# Nanobody variants against bacterial peptide deformylase

Target, bacterial peptide deformylase: MKVLTTPHPFLRHTAKPINQLTTKTIREALQMIDTLKQARDPEGVGLAATQVGLDKRIFILLKPDKQATIYINPQIITTSKLTTSQKYPQDQDRPLEGCLSIPRIWGFVDRPYRIKARYQTFNSDQSNPTLTTVTKTLEGFRAIAFQHETDHLNGILFTDHILKQNGTILKETPSGLQPIKPELLLS

Starting nanobody, numbered sequentially along the chain: EVQLVESGGGLVQPGGSLRLSCAASGRISNIYAMGWFRQAPGQEREFVALIERKEGDTDYSDSAKGRFTISRDNAKNTVYLQMNSLKPEDTGVYFCAAERGILAFIRYWGQGTQVTVSS

The two are predicted to dock like this:
């Protein structure tokens, strides 16, 4: 699949819930996994369906060993008052978000540190997979990842949060990551 | 920019052990994970192990599980790979890797250290 980049208008779509796990939906999820595995410069960890032009509430997270978790109809049930800027007061420790759809752009986003998440999933290795529902508490990097990918399904980019928070947008340059003026950002 | 320097490679007999080290220096801010990849002659570079710098979660390839242990010393910006029960199939150049960013990341490589398992 082709990864869409800003300012492609499909990145602003709100994806539709999946009511039934169809053969087409399973194939699309597998194609998303392959797309994520092949991403280079930057390497990819997360991919939402809207980033590949699919109007379905699906995102993928990839582990270092290339095992993928498929998230269907993800929901954030509750969020903590404790935020990531409070938990990580030093920028050097703070999670620096990136996105395959916003090449060369990085930034810190202040988000709830802990969430209660609910989603559906299936095992792609099964010949006749069925949906299962998972509810779990996520913290830190895992909570950020879930929130970042869920935002994509609502047409929200991580840079939208940075702009609202008056934060810093960083761009890759030959000399490293450098701040840029928000006006230079393609959204 | 971040620099990664590996050490601890060498020649070892089958069943032996080695401990690899990788020291990170330079721009280490927002390096969230460090780990090891390896490349045998004529093969693609393959994942071995990874450790998250802040929360300490680890991940291993199937070939590494049960034999290799990744660990860290954050005060020294160093990660280690303890390799036990080494096999000839483990022979290759072992590269330290560092990852900057989450959800997408920039990967940085060391120069590699040779591990040879041979009788």
């Amino acid at each position: 699949m082709k990864v869409l980049t800003t300012p492609h208008p499909f990145l602003r779509h709100t994806a539709k819930p999946i009511n039934q796990l169809t053969t087409k939906t399973i194939r699309e999820a597998l194609q998303m996994i392959d797309t994520l595995k092949q991403a280079r410069d930057p390497e990819g960890v997360g991919l939402a369906a809207t980033q590949v032009g699919l109007d379905k509430r699906i995102f993928i997270l990839l582990k270092p060993d290339k095992q993928a978790t498929i998230y269907i109809n993800p929901q954030i049930i509750t969020t903590s008052k404790l935020t990531t800027s409070q938990k990580y007061p030093q920028d050097q420790d703070r999670p620096l978000e990136g996105c395959l759809s916003i090449p060369r752009i990085w930034g810190f986003v202040d988000r709830p540190y802990r969430i209660k998440a609910r989603y559906q999933t299936f095992n792609s290795d099964q010949s006749n997979p069925t949906l299962t529902t998972v509810t779990k508490t996520l913290e830190g990097f895992r909570a950020i990842a879930f929130q970042h990918e869920t935002d994509h399904l609502n047409g929200i980019l991580f840079t939208d949060h940075i702009l609202k928070q008056n934060g810093t947008i960083l761009k890759e340059t030959p000399s490293g990551l450098q701040p840029i003026k928000p006006e230079l950002l393609l959204s | 920019e971040v620099q990664l320097v590996e050490s601890g490679g060498g020649l070892v007999q089958p069943g032996g052990s080695l401990r690899l080290s990788c020291a990170a220096s330079g721009r280490i801010s927002n390096i969230y994970a460090m780990g090891w990849f390896r490349q045998a002659p004529g093969q693609e570079r393959e994942f071995v192990a990874l450790i998250e710098r802040k929360e300490g979660d680890t991940d291993y390839s199937d070939s590494a599980k049960g034999r290799f242990t990744i660990s860290r010393d954050n005060a020294k910006n160093t990660v280690y790979l303890q390799m036990n029960s080494l096999k000839p199939e483990d022979t290759g150049v072992y590269f330290c890797a560092a990852e900057r960013g989450i959800l997408a990341f920039i990967r940085y490589w060391g120069q590699g250290t040779q591990v040879t398992v041979s009788s």

All structures and binding effects described here were computed, not measured.

## CDR3 and its neighbours

With A104D, predicted affinity fell relative to the starting design, the initial incumbent. Binder Ala104 had nestled against target Pro42, Gly98 and Cys99. Aspartate exchanged the latter contacts for hydrogen bonds to the target backbone at Val45, Gly46 and Leu100, while binder residues 102 and 103 lost backbone bonds of their own. The larger, charged side chain probably displaced the loop.

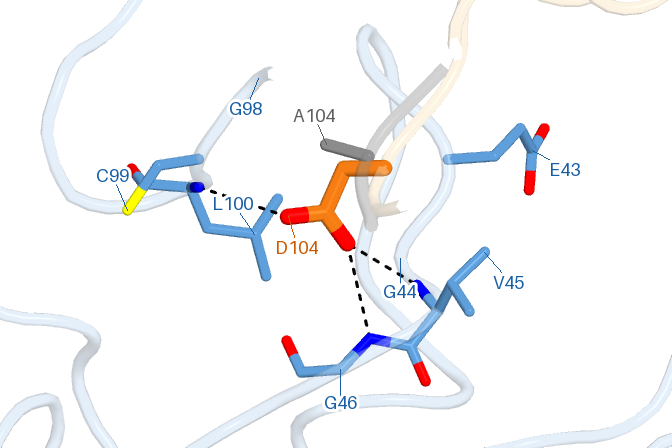
A104D (old side chain gray, new orange) with target Val45, Gly46, Gly98, Cys99 and Leu100 (blue). Here and below, any dashes link polar atoms that lie close in one sampled model; the text counts only contacts that most of the models share.

The L103F mutant was far inferior by the score. Like leucine, phenylalanine kept backbone bonds to target Val45 and Gly46 and touched Ala145 and His148, but it traded Glu149 for Glu97 and Ile144. These contacts alone did not explain the drop; the rigid ring may have been too bulky.

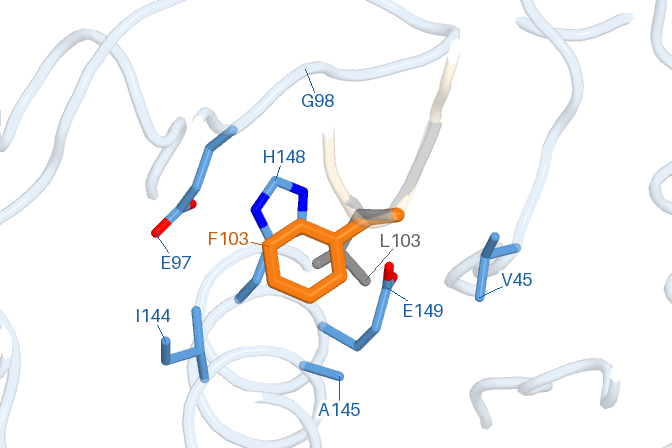
L103F with target Val45, Glu97, Ile144, Ala145, His148 and Glu149.

Combining G101S with A104R made predicted affinity fall steeply. Binder Gly101 had only grazed target Leu96 and Trp106, and Ala104 had sat beside Pro42, Gly98 and Cys99. Both changes added bulk, but the complex could not be modelled reliably, and this mutant did not separate their effects.

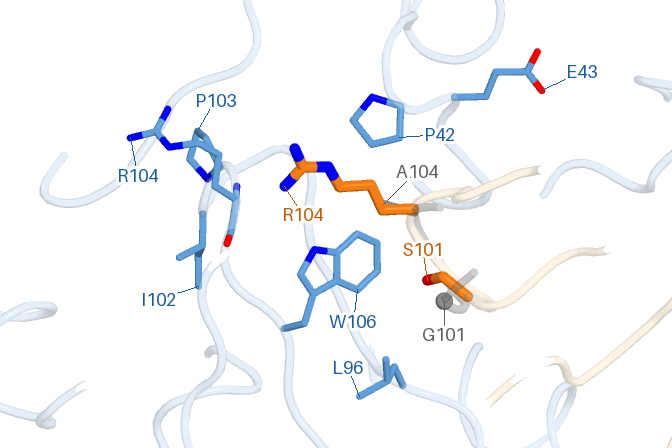
G101S and A104R with target Pro42, Glu43, Leu96 and Trp106.

Y32D together with R107Y also proved far inferior by the score. The changes removed a CDR1 ring that had lain against target Arg94, Pro95, Leu96 and Phe141, and a CDR3 salt bridge to target Glu43. No dependable binding mode emerged, and either loss could have been responsible.

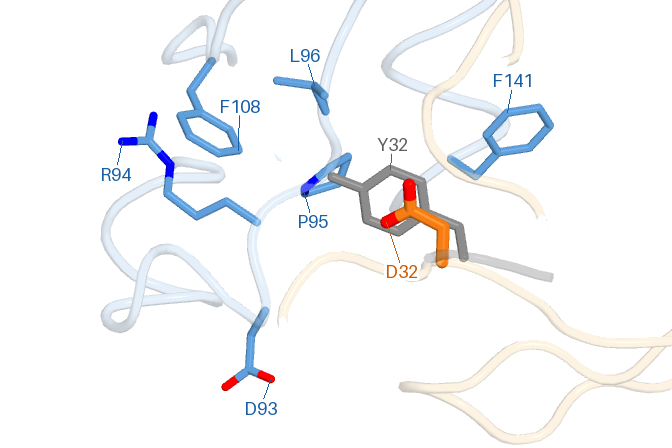
Y32D with target Arg94, Pro95, Leu96 and Phe141.

Predicted affinity fell with I102R. Binder Ile102 had fitted among target Pro95, Glu97, Phe141 and Ile144. Arginine preserved the backbone bonds to Leu96 and Gly98 but lost Glu97 and Ile144, and CDR1 loosened around target Gln92 and Arg94. A long, charged side chain seemed poorly matched to this largely nonpolar pocket.

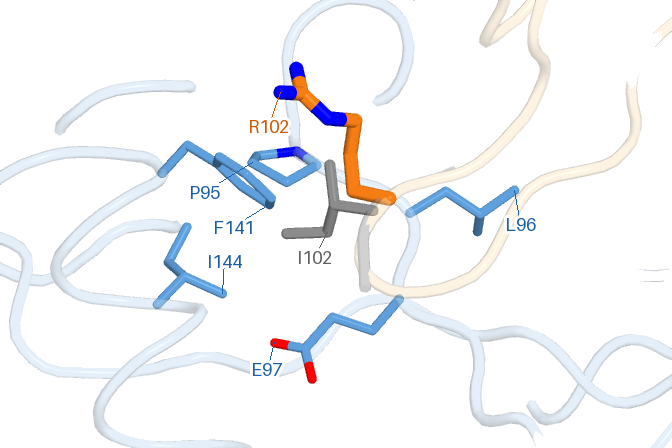
I102R with target Pro95, Leu96, Glu97, Phe141 and Ile144.

For G101N, the fall in predicted affinity was large. The glycine's faint contact with target Leu96 and Trp106 gave way to a model too uncertain to interpret. Glycine may have mattered by leaving room, or by allowing a backbone shape that other residues disfavor.

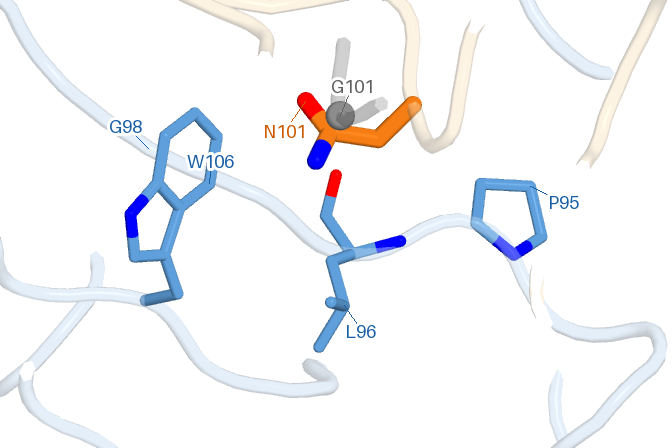
G101N with target Pro95, Leu96, Gly98 and Trp106.

G101S on its own was far inferior to the incumbent by the score, again without a trustworthy placement. Even a small side chain appeared unwelcome near target Leu96 and Trp106. Serine alone was therefore sufficient to account for the earlier result with A104R, leaving that arginine's effect unknown.

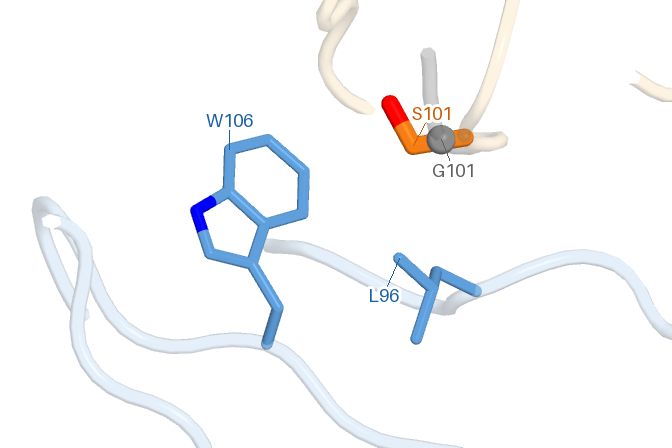
G101S with target Leu96 and Trp106.

## Around the CDR3 pocket

E52W left predicted affinity essentially unchanged, and the incumbent stayed. In CDR2, binder Glu52 had formed a salt bridge with target Arg142, whereas tryptophan leaned on Phe141. Binder Asp57 also lost its bridge to Arg142, and Glu55 its hydrogen bond to target Tyr88. New nonpolar contact may have offset these polar losses.

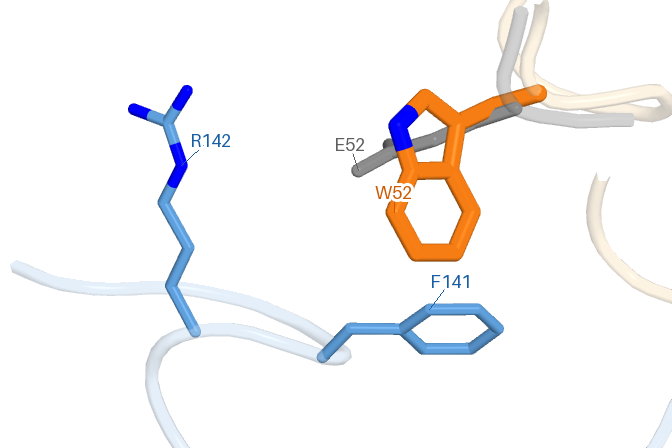
E52W with target Phe141 and Arg142.

Predicted affinity rose with Y32F, and this mutant became the incumbent. Binder Tyr32 had hydrogen-bonded to the backbone of target Arg94 and Leu96. Phenylalanine gave up those bonds and the contact with Phe141, but remained against Arg94, Pro95 and Leu96 and reached Asp93. The ring apparently mattered more than the hydroxyl, whose bonds may not have repaid the cost of shedding water.

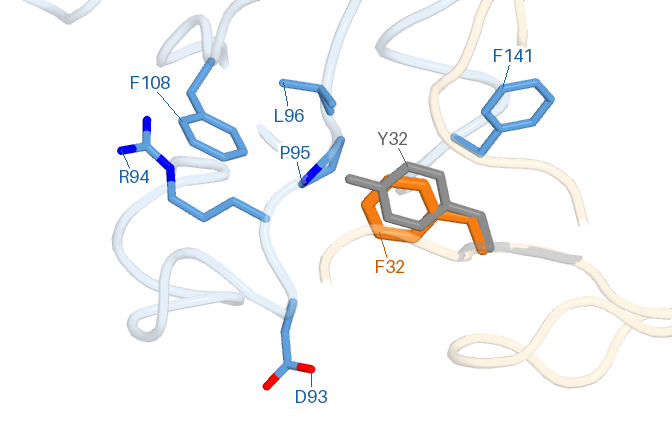
Y32F with target Asp93, Arg94, Pro95, Leu96 and Phe141.

The F105N mutant was level with the incumbent by the score and was not retained. Asparagine kept the backbone bond to target Glu43 but lost the ring's contacts with Glu43 and Val45, while binder Phe32 drew away from target Asp93, Arg94 and Pro95. This suggested that position 105 contributed mainly through its backbone.

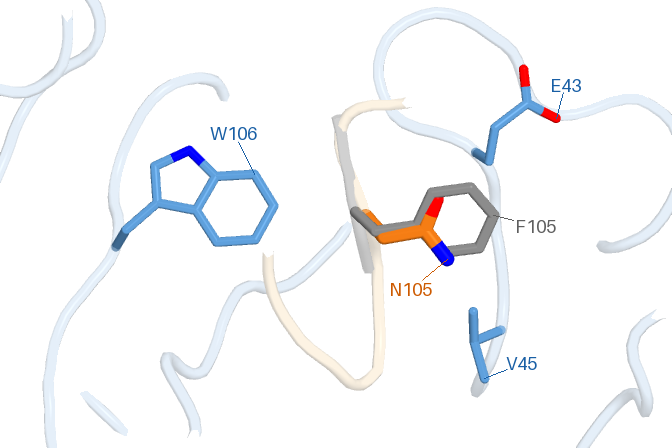
F105N with target Glu43, Val45 and Trp106.

With D59P, predicted affinity held steady, so binder Asp59 remained. Proline still touched target Pro64 and removed the like-charge approach to Asp65. Elsewhere, the salt bridge to target Asp93 passed from binder Lys54 to Arg53, and Phe32 lost contact with target Leu96. Any relief from repulsion brought no net benefit.

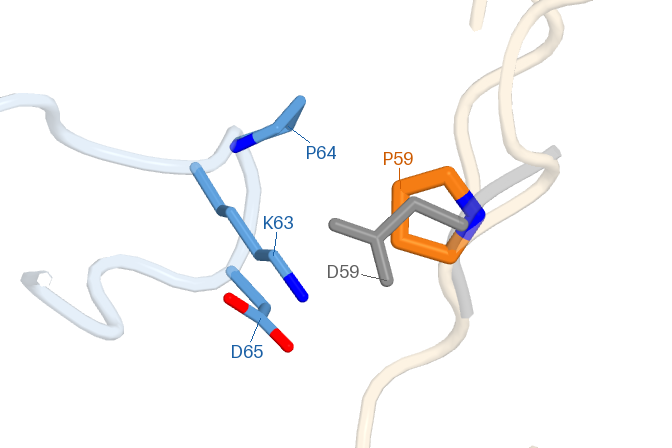
D59P with target Lys63, Pro64 and Asp65.

## CDR1 and the target loop from Asp91 to Leu96

Pairing N30V with F105E gave a mutant far inferior by the score, with no credible docked arrangement. Valine could not reproduce binder Asn30's side-chain hydrogen bonds to the backbone of target Asp91, Gln92 and Arg94. Glutamate put a negative charge where Phe105 had rested against target Glu43. Either could have been harmful, but neither was tested alone.

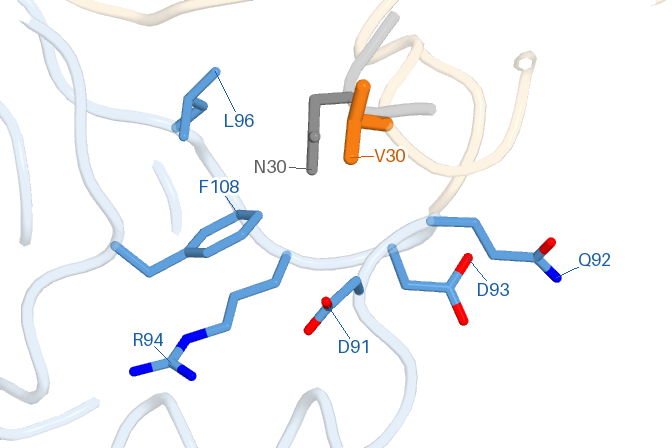
N30V with target Asp91, Gln92, Arg94, Leu96 and Phe108.

N30H was superior by the score and was carried forward alongside Y32F. Histidine kept hydrogen bonds to target Asp91 and Arg94 and the main-chain bond to Gln92. It gained close contact with Asp91 but lost Phe108, and binder Phe32 lost contact with target Asp93, Arg94 and Leu96. A polar ring may have suited this exposed backbone, though the contacts did not clearly explain the gain.

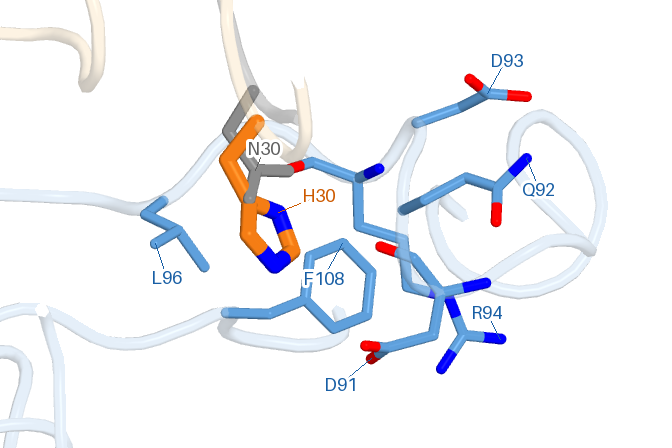
N30H with target Asp91, Gln92, Arg94, Leu96 and Phe108.

## The pocket near Phe141 and the adjoining surface

When K54P and L103I were introduced together, predicted affinity rose, and both entered the incumbent. Binder Pro54 replaced the lysine's salt bridge to target Asp93 with close contact against Tyr88 and Asp93. Ile103 kept the backbone bonds to target Val45 and Gly46 and exchanged Phe141 for Glu97 and Ile144. Binder Phe32 regained target Arg94 and Leu96, while His30 released Asp91.

Neither change could be credited individually. Because isoleucine touched the same target residues as phenylalanine had at position 103, side-chain size and shape probably mattered more than which neighbours were reached.

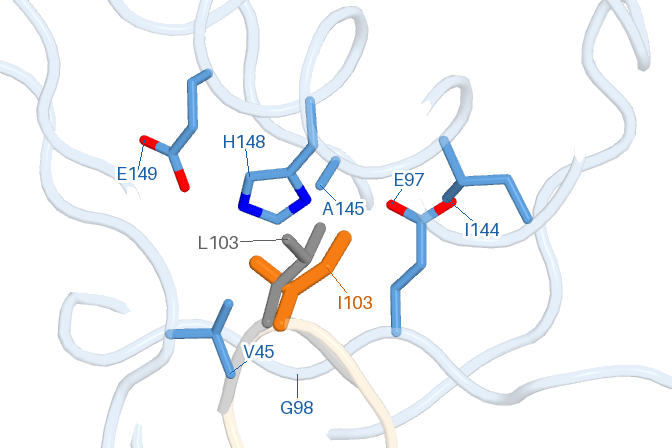
L103I with target Val45, Glu97, Ile144, Ala145 and His148.

I102E caused a sharp fall in predicted affinity. Glutamate held the backbone bonds to target Leu96 and Gly98 and touched Pro95, Leu96 and Phe141, but, like arginine, it lost Glu97 and Ile144. Partly burying a charge was probably costly, and repulsion from target Glu97 may have added to the penalty.

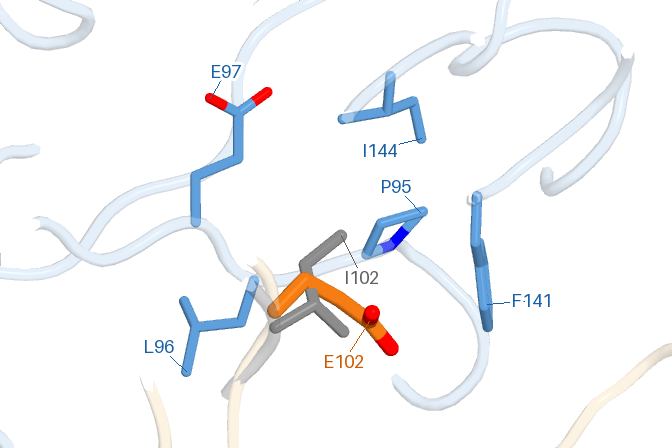
I102E with target Pro95, Leu96, Glu97, Phe141 and Ile144.

## The interface as a whole

The best design carried N30H, Y32F, K54P and L103I. It was far superior to the start by the score, and its interface was modelled with confidence.

Final nanobody: EVQLVESGGGLVQPGGSLRLSCAASGRISHIFAMGWFRQAPGQEREFVALIERPEGDTDYSDSAKGRFTISRDNAKNTVYLQMNSLKPEDTGVYFCAAERGIIAFIRYWGQGTQVTVSS

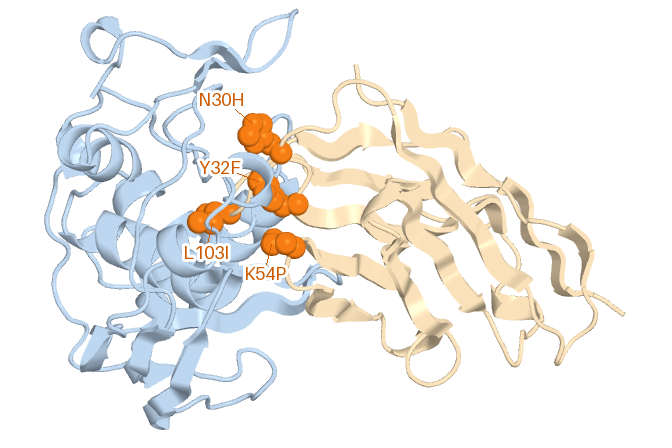
The final complex, with the target in pale blue, the binder in pale orange and side chains differing from the start as orange spheres.

The predictions favored a compact, nonpolar CDR3 core, held by backbone hydrogen bonds to target Glu43, Val45, Gly46, Leu96 and Gly98. This meant glycine at binder position 101, isoleucine at 102 against target Phe141 and Ile144, an aliphatic residue at 103 against Ala145 and His148, and alanine at 104 beside Gly98 and Cys99.

Along the target's Arg94 to Leu96 stretch, the models preferred phenylalanine at binder position 32 and histidine at 30. Proline at 54, facing target Tyr88 and Asp93, was supported only in combination with Ile103. Binder positions 52, 59 and 105 each tolerated the single replacement tried there. Salt bridges to target Glu43, Asp93 and Arg142 surrounded the core, although their individual value was not established.

The predictions argued against even a small side chain at binder position 101, either charge at 102, a bulky ring at 103 and aspartate at 104.